# Tuning an antibody against a Cry22Aa Ig-like domain

Our starting design is an antibody Fv that lies across a set of β-strands on its target, a pesticidal crystal protein Cry22Aa Ig-like domain-containing protein from an unclassified Carnobacterium. Every structure and change in binding here is predicted, not measured.

The target: MEKTFQTNELTTPVIEAGNIELRVGESYDLLVGVTAVDSSGKDISRELEVENGIDVHKEGIYSVHYSIRDSSGCKVTKTVRAKVS

The starting design: VH: EVQLQESGPSLVKPSQTLSLTCSVTGDSVTSSGWSWIRKFPGNKLEYMGYISSKGNTYYHPSLKSRISITRDTSKNQHYLQLSSVTTEDTATYYCANDNLSYWGEGTLVTVSA VL: DIVLTQSPATLSVTPGDSVSLSCRASQSIEEVLHWYQQKSHESPRLLIKYANLLQSGIPSRFSGSGSGTDFTLSINSVETEDFGMYFCQQEKITPFTFGGGTKLEIK

Modelled complex:
């Protein structure tokens, strides 16, 4: 009975991001093609934060960390790889 | 440069409410999220909670019934209230920004009869 | 709750030594592990985010590594200003938690 009336208390957003391929020296924008939606399906991508240590002039594999807080204050992160070659 | 300063009483009696103020300079209190952290005797750190740039709050579950984090945009301050304190709440209290890259100086609060 | 276990509890060294500090998580936190330094009578100072991202203004003798459950903070050629407490913090799974700290002290 009550389990069917439980409102969606899960407000955890979903971050959609893929691995990134960059050429050495390439200009890039880590937010292109990255989206975040809350549990109701609202687009909250403008609130994404990104942290990374990419040196685009040095070949290698780098981690890119996207994060966002939902309306309940939970912080959600998604990590992808960026390959510079 | 963002600067944070805690203020409030250094001594609080058991069962009272601990009230602390964090004054923010170099940024608007609404442009960022703000956290409270405490350090117990013995170097144990506890993340108490935060308030987001939009005013949404998160609280550590063990504190949820006793804690309130609020802000006043006209004074560029945010606040911690912790009700029903006991001697186990004796700690140094820090305010910090959301990602914990800027910390206040900390203020020792002793809970003693 | 995620328990972060730091070891050793105390590390006594001479300036110029290179050292490694360990942080182990009770379950995977991926790379969402941050390191802080706290000197006597000072506030904590953020050194490293996401296991290995050295923060602006932090000397390059500091570095971090690890993912999942095992993480290391390394200091190459310890300087006298480096003595103090070091804490790890996880930000993957609420409630966010800190390790118990490692004290780096002069031998």
């Amino acid at each position: 009975m009550e389990k069917t009336f439980q409102t969606n208390e899960l407000t955890t957003p979903v971050i959609e991001a893929g691995n990134i391929e960059l050429r050495v020296g390439e200009s890039y924008d880590l937010l292109v093609g990255v989206t975040a939606v809350d549990s109701s399906g609202k687009d909250i991508s403008r609130e994404l934060e990104v942290e990374n240590g990419i040196d685009v002039h040095k070949e290698g594999i780098y981690s890119v960390h996207y994060s966002i807080r939902d309306s309940s204050g939970c912080k959600v992160t998604k990590t992808v790889r960026a390959k510079v070659s | 440069e963002v600067q944070l300063q805690e203020s409030g009483p250094s001594l609080v009696k058991p069962s009272q409410t601990l009230s602390l103020t964090c004054s923010v300079t170099g940024d608007s209190v609404t442009s960022s999220g703000w956290s409270w952290i405490r350090k117990f005797p013995g170097n144990k750190l506890e993340y108490m909670g935060y308030i987001s740039s939009k005013g949404n709050t998160y609280y550590h579950p063990s504190l949820k019934s006793r804690i309130s984090i609020t802000r006043d945009t006209s004074k560029n301050q945010h606040y911690l209230q912790l009700s029903s304190v006991t001697t186990e709440d004796t700690a140094t209290y820090y305010c910090a920004n959301d990602n914990l890259s800027y910390w206040g100086e900390g203020t020792l609060v002793t809970v003693s009869a | 709750d995620i328990v972060l276990t730091q070891s050793p509890a105390t590390l006594s060294v001479t300036p110029g030594d290179s050292v490694s500090l360990s942080c182990r998580a009770s379950q995977s936190i991926e790379e969402v592990l941050h390191w802080y330094q706290q000197k006597s009578h000072e506030s904590p100072r953020l050194l490293i985010k996401y296991a290995n991202l050295l923060q602006s203004g932090i000397p390059s003798r500091f570095s971090g590594s690890g993912s999942g459950t095992d993480f290391t903070l390394s200091i190459n050629s310890v300087e006298t200003e480096d003595f103090g407490m070091y804490f790890c913090q996880q930000e993957k799974i609420t409630p966010f938690t800190f390790g118990g700290g490692t004290k780096l002290e002069i031998k």

Numbering runs sequentially along each chain. Heavy-chain Y50 rests on target R69 and G73, and light-chain Y50 on target E51 and H65. Salt bridges join heavy-chain K54 and D98 to target E47 and R69, and light-chain E31, K49 and E91 to target R81, E51 and K75.

This is our first working design. We carry substitutions forward only when predicted binding improves.

## Step 1: light-chain K92R and I93V

Light-chain K to R at position 92 and I to V at position 93 compute as negative for binding. Position 92 trades a glancing touch on target T77 for one on K75, and 93 still has no steady contact. Heavy-chain Y50 loses its hydrogen bond to target R69, which may explain the decline.

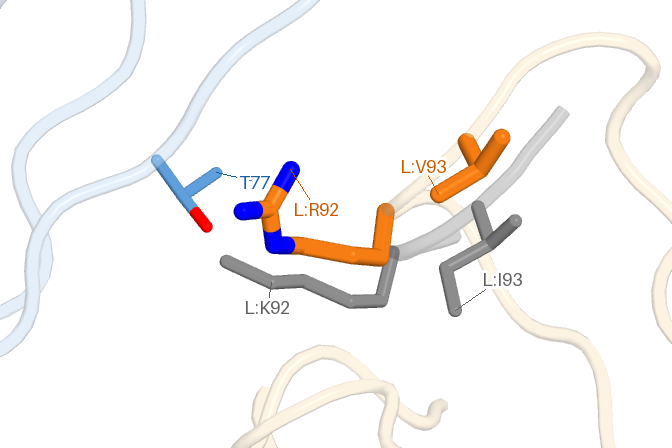
Light-chain K92R and I93V near target T77, with old side chains gray, new ones orange and target residues blue. Here and below, any dashes link polar atoms that lie close in one sampled model; the discussion ignores those that don't recur across predictions.

## Step 2: heavy-chain T57D, light-chain Y50V

With heavy-chain T to D at position 57 and light-chain Y to V at position 50, the binder is predicted to stick far worse. T57 only brushes target S72, so the lost ring against target E51 and H65 is the likelier cause, though the variant cannot be placed reliably.

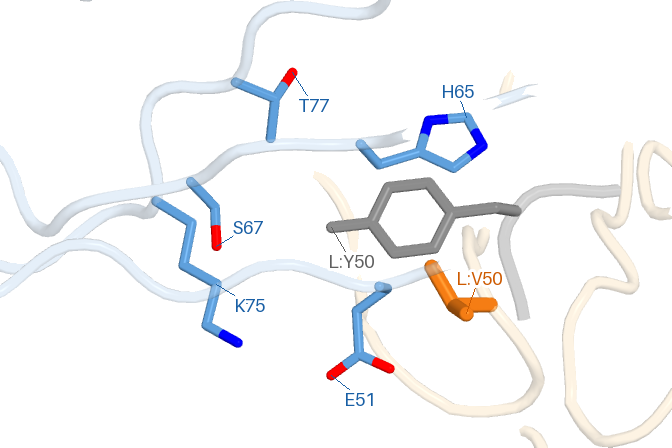
Light-chain Y50V with target E51, H65 and T77.

## Step 3: heavy-chain N56R, light-chain L53F

The model suggests that heavy-chain N to R at position 56 and light-chain L to F at position 53 leave affinity about where it was. The arginine merely skims the target, and the phenylalanine gives up leucine's packing on target E51 and N52. New light-chain hydrogen bonds elsewhere may compensate.

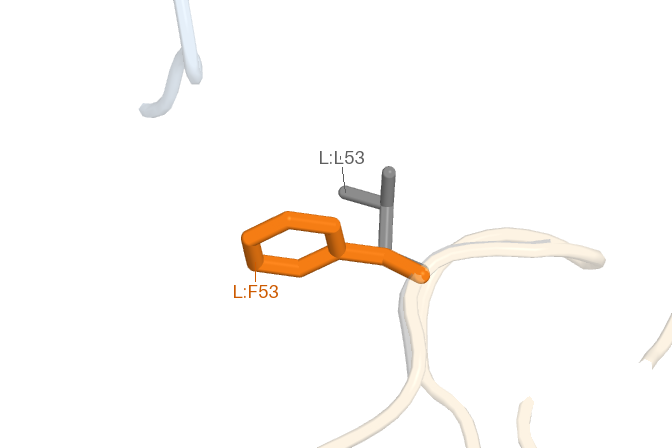
Light-chain L53F, with the old binder laid onto the new pose.

## Step 4: heavy-chain Y58S, light-chain K49V

Against heavy-chain Y to S at position 58 and light-chain K to V at position 49, the working design is expected to remain much the better binder. Serine still reaches target G73, but valine cannot replace the salt bridge to target E51. That framework charge plausibly matters.

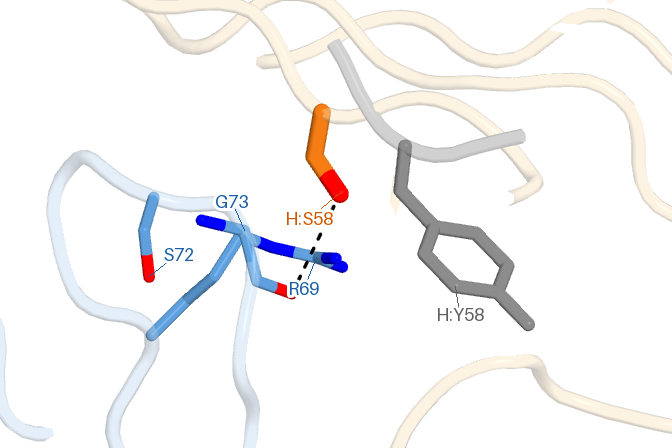
Heavy-chain Y58S with target R69, S72 and G73.

## Step 5: heavy-chain Y50E, light-chain Y50I

The model says heavy-chain Y to E at position 50 and light-chain Y to I at position 50 greatly weaken the interface. No trustworthy pose emerges, but we have removed the rings covering two target patches, R69 with G73 and E51 with H65.

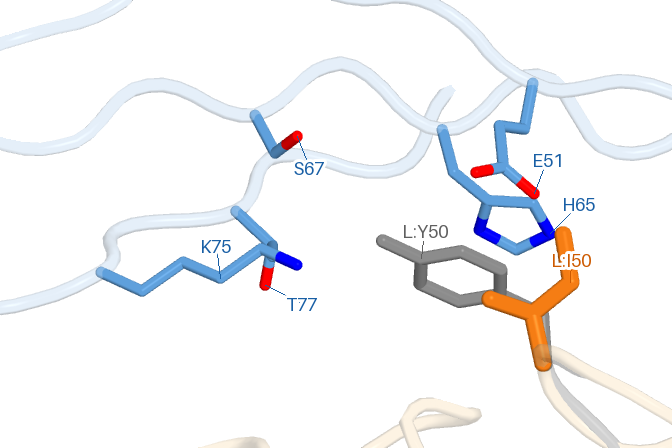
Light-chain Y50I laid onto the earlier pose, near target E51 and H65.

## Step 6: heavy-chain Y50R, light-chain Y50S

Heavy-chain Y to R at position 50 and light-chain Y to S at position 50 compute as strongly negative for binding. The arginine probably repels nearby target R69, while serine hardly reaches target H65. The antibody shifts, and light-chain E31 loses its bonds to target S63 and R81.

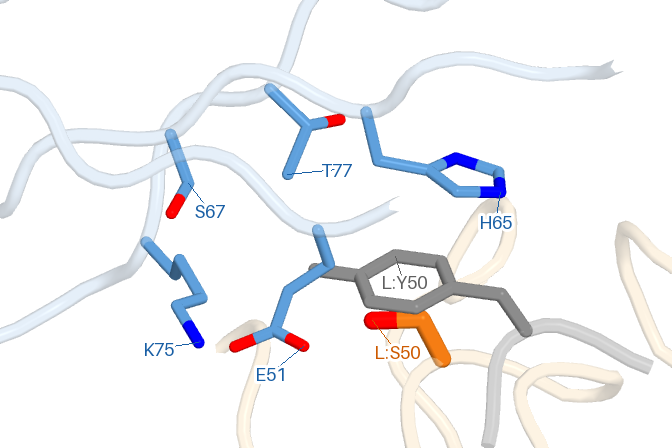
Light-chain Y50S with target E51, H65 and K75.

## Step 7: heavy-chain N56L and D98S

With heavy-chain N to L at position 56 and D to S at position 98, the binder is predicted to stick about as well as the working design. Leucine settles against target S71, while serine drops the salt bridge to target R69. These may cancel, or neither may matter much.

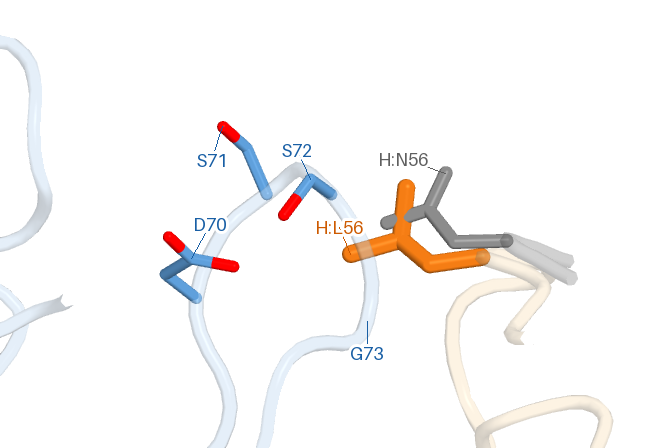
Heavy-chain N56L beside target D70, S71 and S72.

## Step 8: light-chain V32A and K92R

The model suggests that light-chain V to A at position 32 and K to R at position 92 raise affinity, so we keep both. Alanine eases off target T77, and R92 hydrogen-bonds to that residue, backbone to backbone. Light-chain E30 and E31 also engage target T79. Perhaps the smaller side chain lets the loops approach, since R92 makes no such bond in step 1.

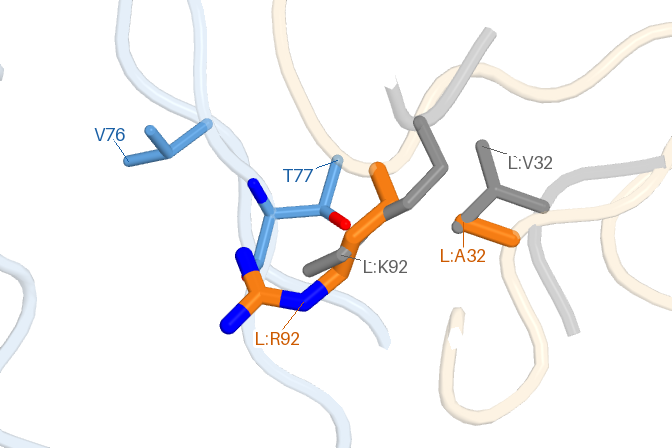
Light-chain V32A and K92R with target V76 and T77.

## Step 9: heavy-chain S32G and N99K

If heavy-chain S to G at position 32 and N to K at position 99 go ahead, the working design is predicted to be outperformed, so both stay. Neither old residue holds a steady contact, nor does the glycine. The lysine forms a salt bridge with target E49, the likelier source of the gain.

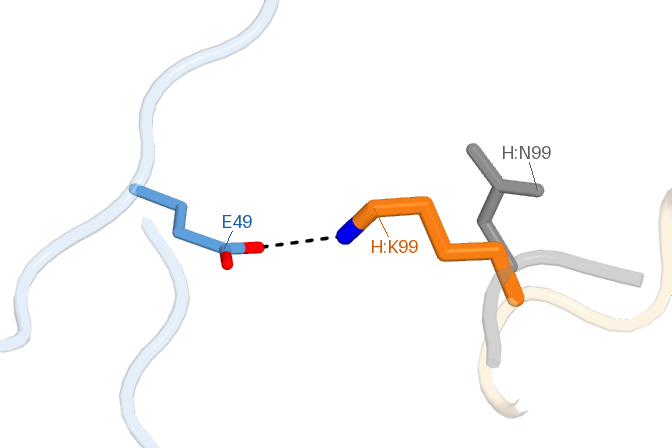
Heavy-chain N99K with target E49.

## Step 10: heavy-chain K54Y, light-chain Y50S

The model says heavy-chain K to Y at position 54 and light-chain Y to S at position 50 sharply weaken the interface. The first removes a salt bridge to target E47. The second keeps contact with target H65 but loses E51 and T77, presumably because serine is too small to span them.

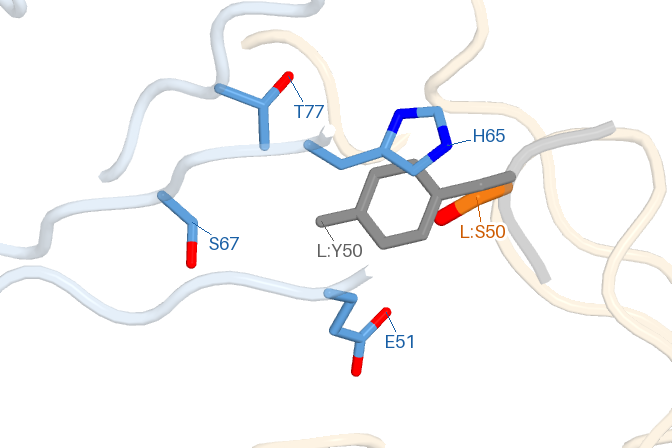
Light-chain Y50S with target E51, H65 and T77.

## Step 11: heavy-chain Y50K and D98H

Heavy-chain Y to K at position 50 and D to H at position 98 compute as strongly negative for binding. D98 only grazes target R69 by now, and histidine makes no steady contact. Lysine replaces a hydrogen bond to R69 with likely repulsion, echoing step 6. Heavy-chain K99 also loses its salt bridge.

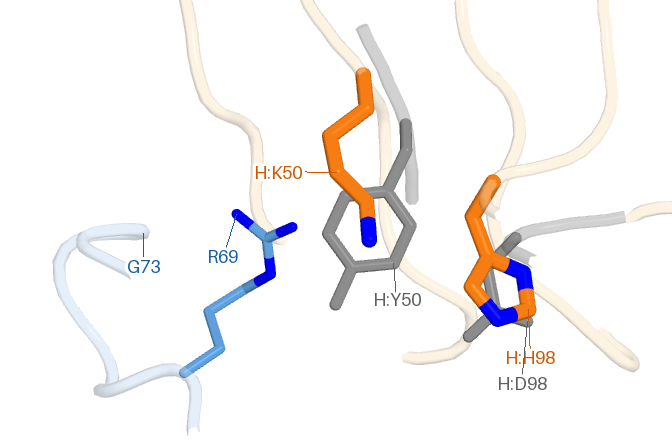
Heavy-chain Y50K and D98H with target R69 and G73.

## Step 12: light-chain E91T and T94K

With light-chain E to T at position 91 and T to K at position 94, the binder is predicted to stick far worse. E91 pairs with the charge of target K75, and T94 with its backbone. Removing an acid and adding a base there probably opposes that lysine, although we have no reliable pose to check.

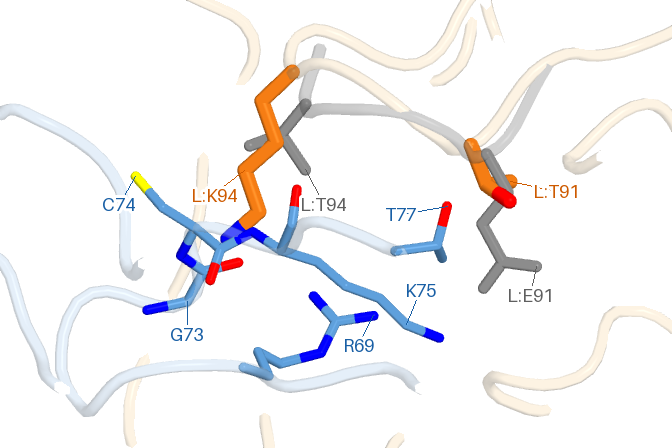
Light-chain E91T and T94K laid onto the earlier pose, near target C74, K75 and T77.

## Step 13: light-chain A32P and I93V

The model suggests that light-chain A to P at position 32 and I to V at position 93 leave affinity much lower. Proline presses more closely on target T77 and may constrain its own loop. Valine, one carbon shorter than isoleucine, keeps target V76 but loses T12. Either could be responsible.

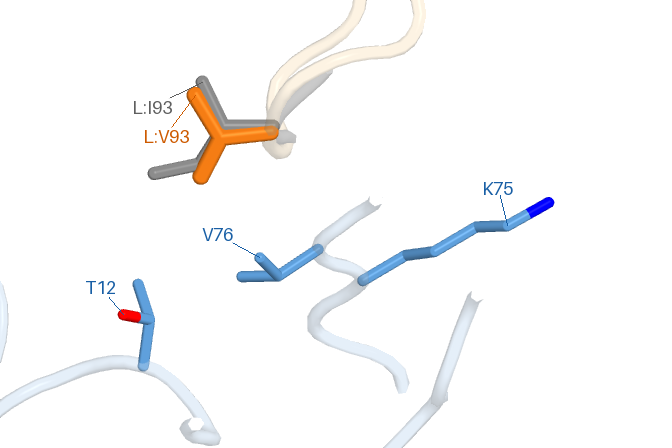
Light-chain I93V with target T12, K75 and V76.

## Step 14: heavy-chain T57R, light-chain R92F

If heavy-chain T to R at position 57 and light-chain R to F at position 92 go ahead, the working design is roughly matched in predicted binding. Position 57 still just brushes target S72 and G73. Phenylalanine keeps the backbone pairing with target T77, suggesting that the main chain is what counts at 92.

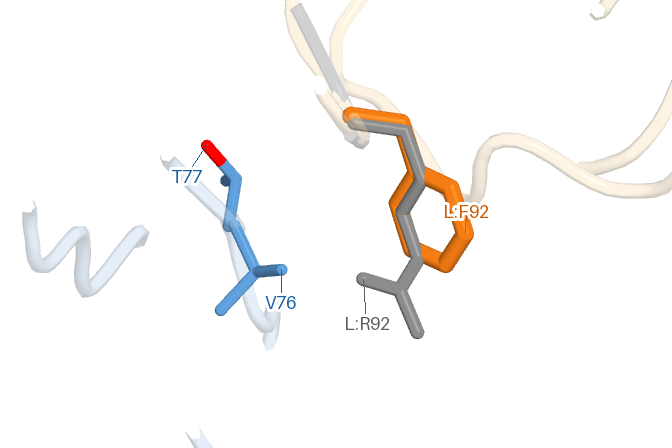
Light-chain R92F with target V76 and T77.

## Step 15: light-chain Y50R and L53I

The model says light-chain Y to R at position 50 and L to I at position 53 severely weaken the interface. The pose is uncertain. L53 has little contact to lose, so suspicion falls on removing the ring from target E51, H65 and T77.

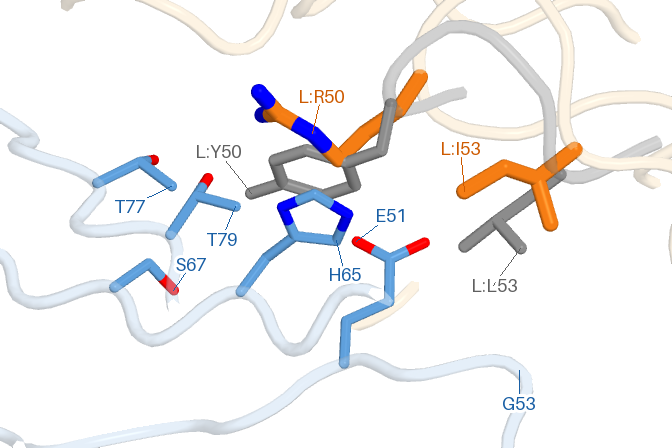
Light-chain Y50R and L53I with target E51, G53, H65 and T77.

## Step 16: heavy-chain V29I, light-chain F96L

Heavy-chain V to I at position 29 and light-chain F to L at position 96 compute as positive for binding, and we keep both. Position 29 has no steady contact either way. Leucine trades packing on target K75 for a faint touch on R69, and heavy-chain K54 and N56 lose their holds on target E47 and S71. The contacts do not explain this gain.

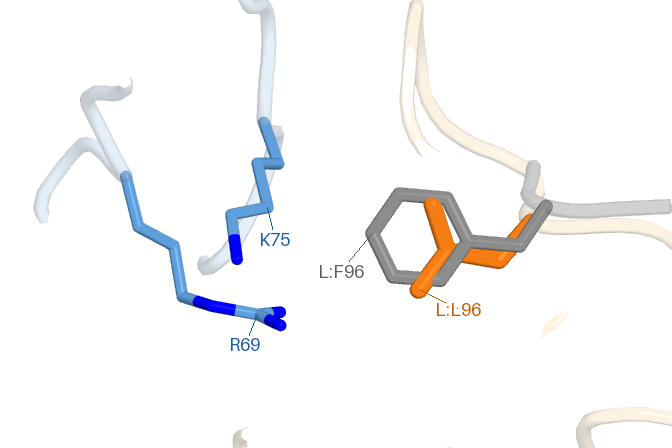
Light-chain F96L with target R69 and K75.

## What this target wants

The best design carries heavy-chain V29I, S32G and N99K with light-chain V32A, K92R and F96L, and is predicted to bind far better than the start.

Its sequence: VH: EVQLQESGPSLVKPSQTLSLTCSVTGDSITSGGWSWIRKFPGNKLEYMGYISSKGNTYYHPSLKSRISITRDTSKNQHYLQLSSVTTEDTATYYCANDKLSYWGEGTLVTVSA VL: DIVLTQSPATLSVTPGDSVSLSCRASQSIEEALHWYQQKSHESPRLLIKYANLLQSGIPSRFSGSGSGTDFTLSINSVETEDFGMYFCQQERITPLTFGGGTKLEIK

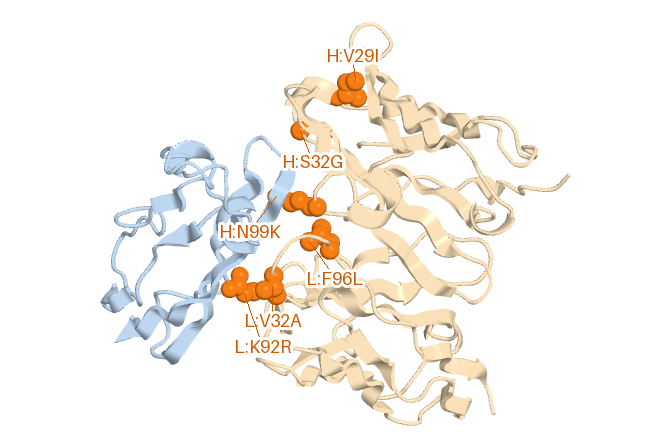
The final complex, target pale blue and binder pale orange, with changed side chains as orange spheres.

The predictions favor tyrosine at position 50 of both chains, the heavy-chain ring on target R69 and G73 and the light-chain ring on target E51 and H65. Every variant lacking either fares far worse, though each carries a second substitution.

They also favor complementary charges: acids at light-chain 31 and 91 for target R81 and K75, and lysines at light-chain 49 and heavy-chain 99 for target E51 and E49. Light-chain 92 and 94 pair with the backbone of target T77 and K75, apparently helped by a small residue at light-chain 32 and by isoleucine at 93 reaching target T12 and V76.

They argue against positive charge at heavy-chain 50, beside target R69, and more tentatively against lysine at light-chain 94, proline at light-chain 32 and valine at light-chain 93.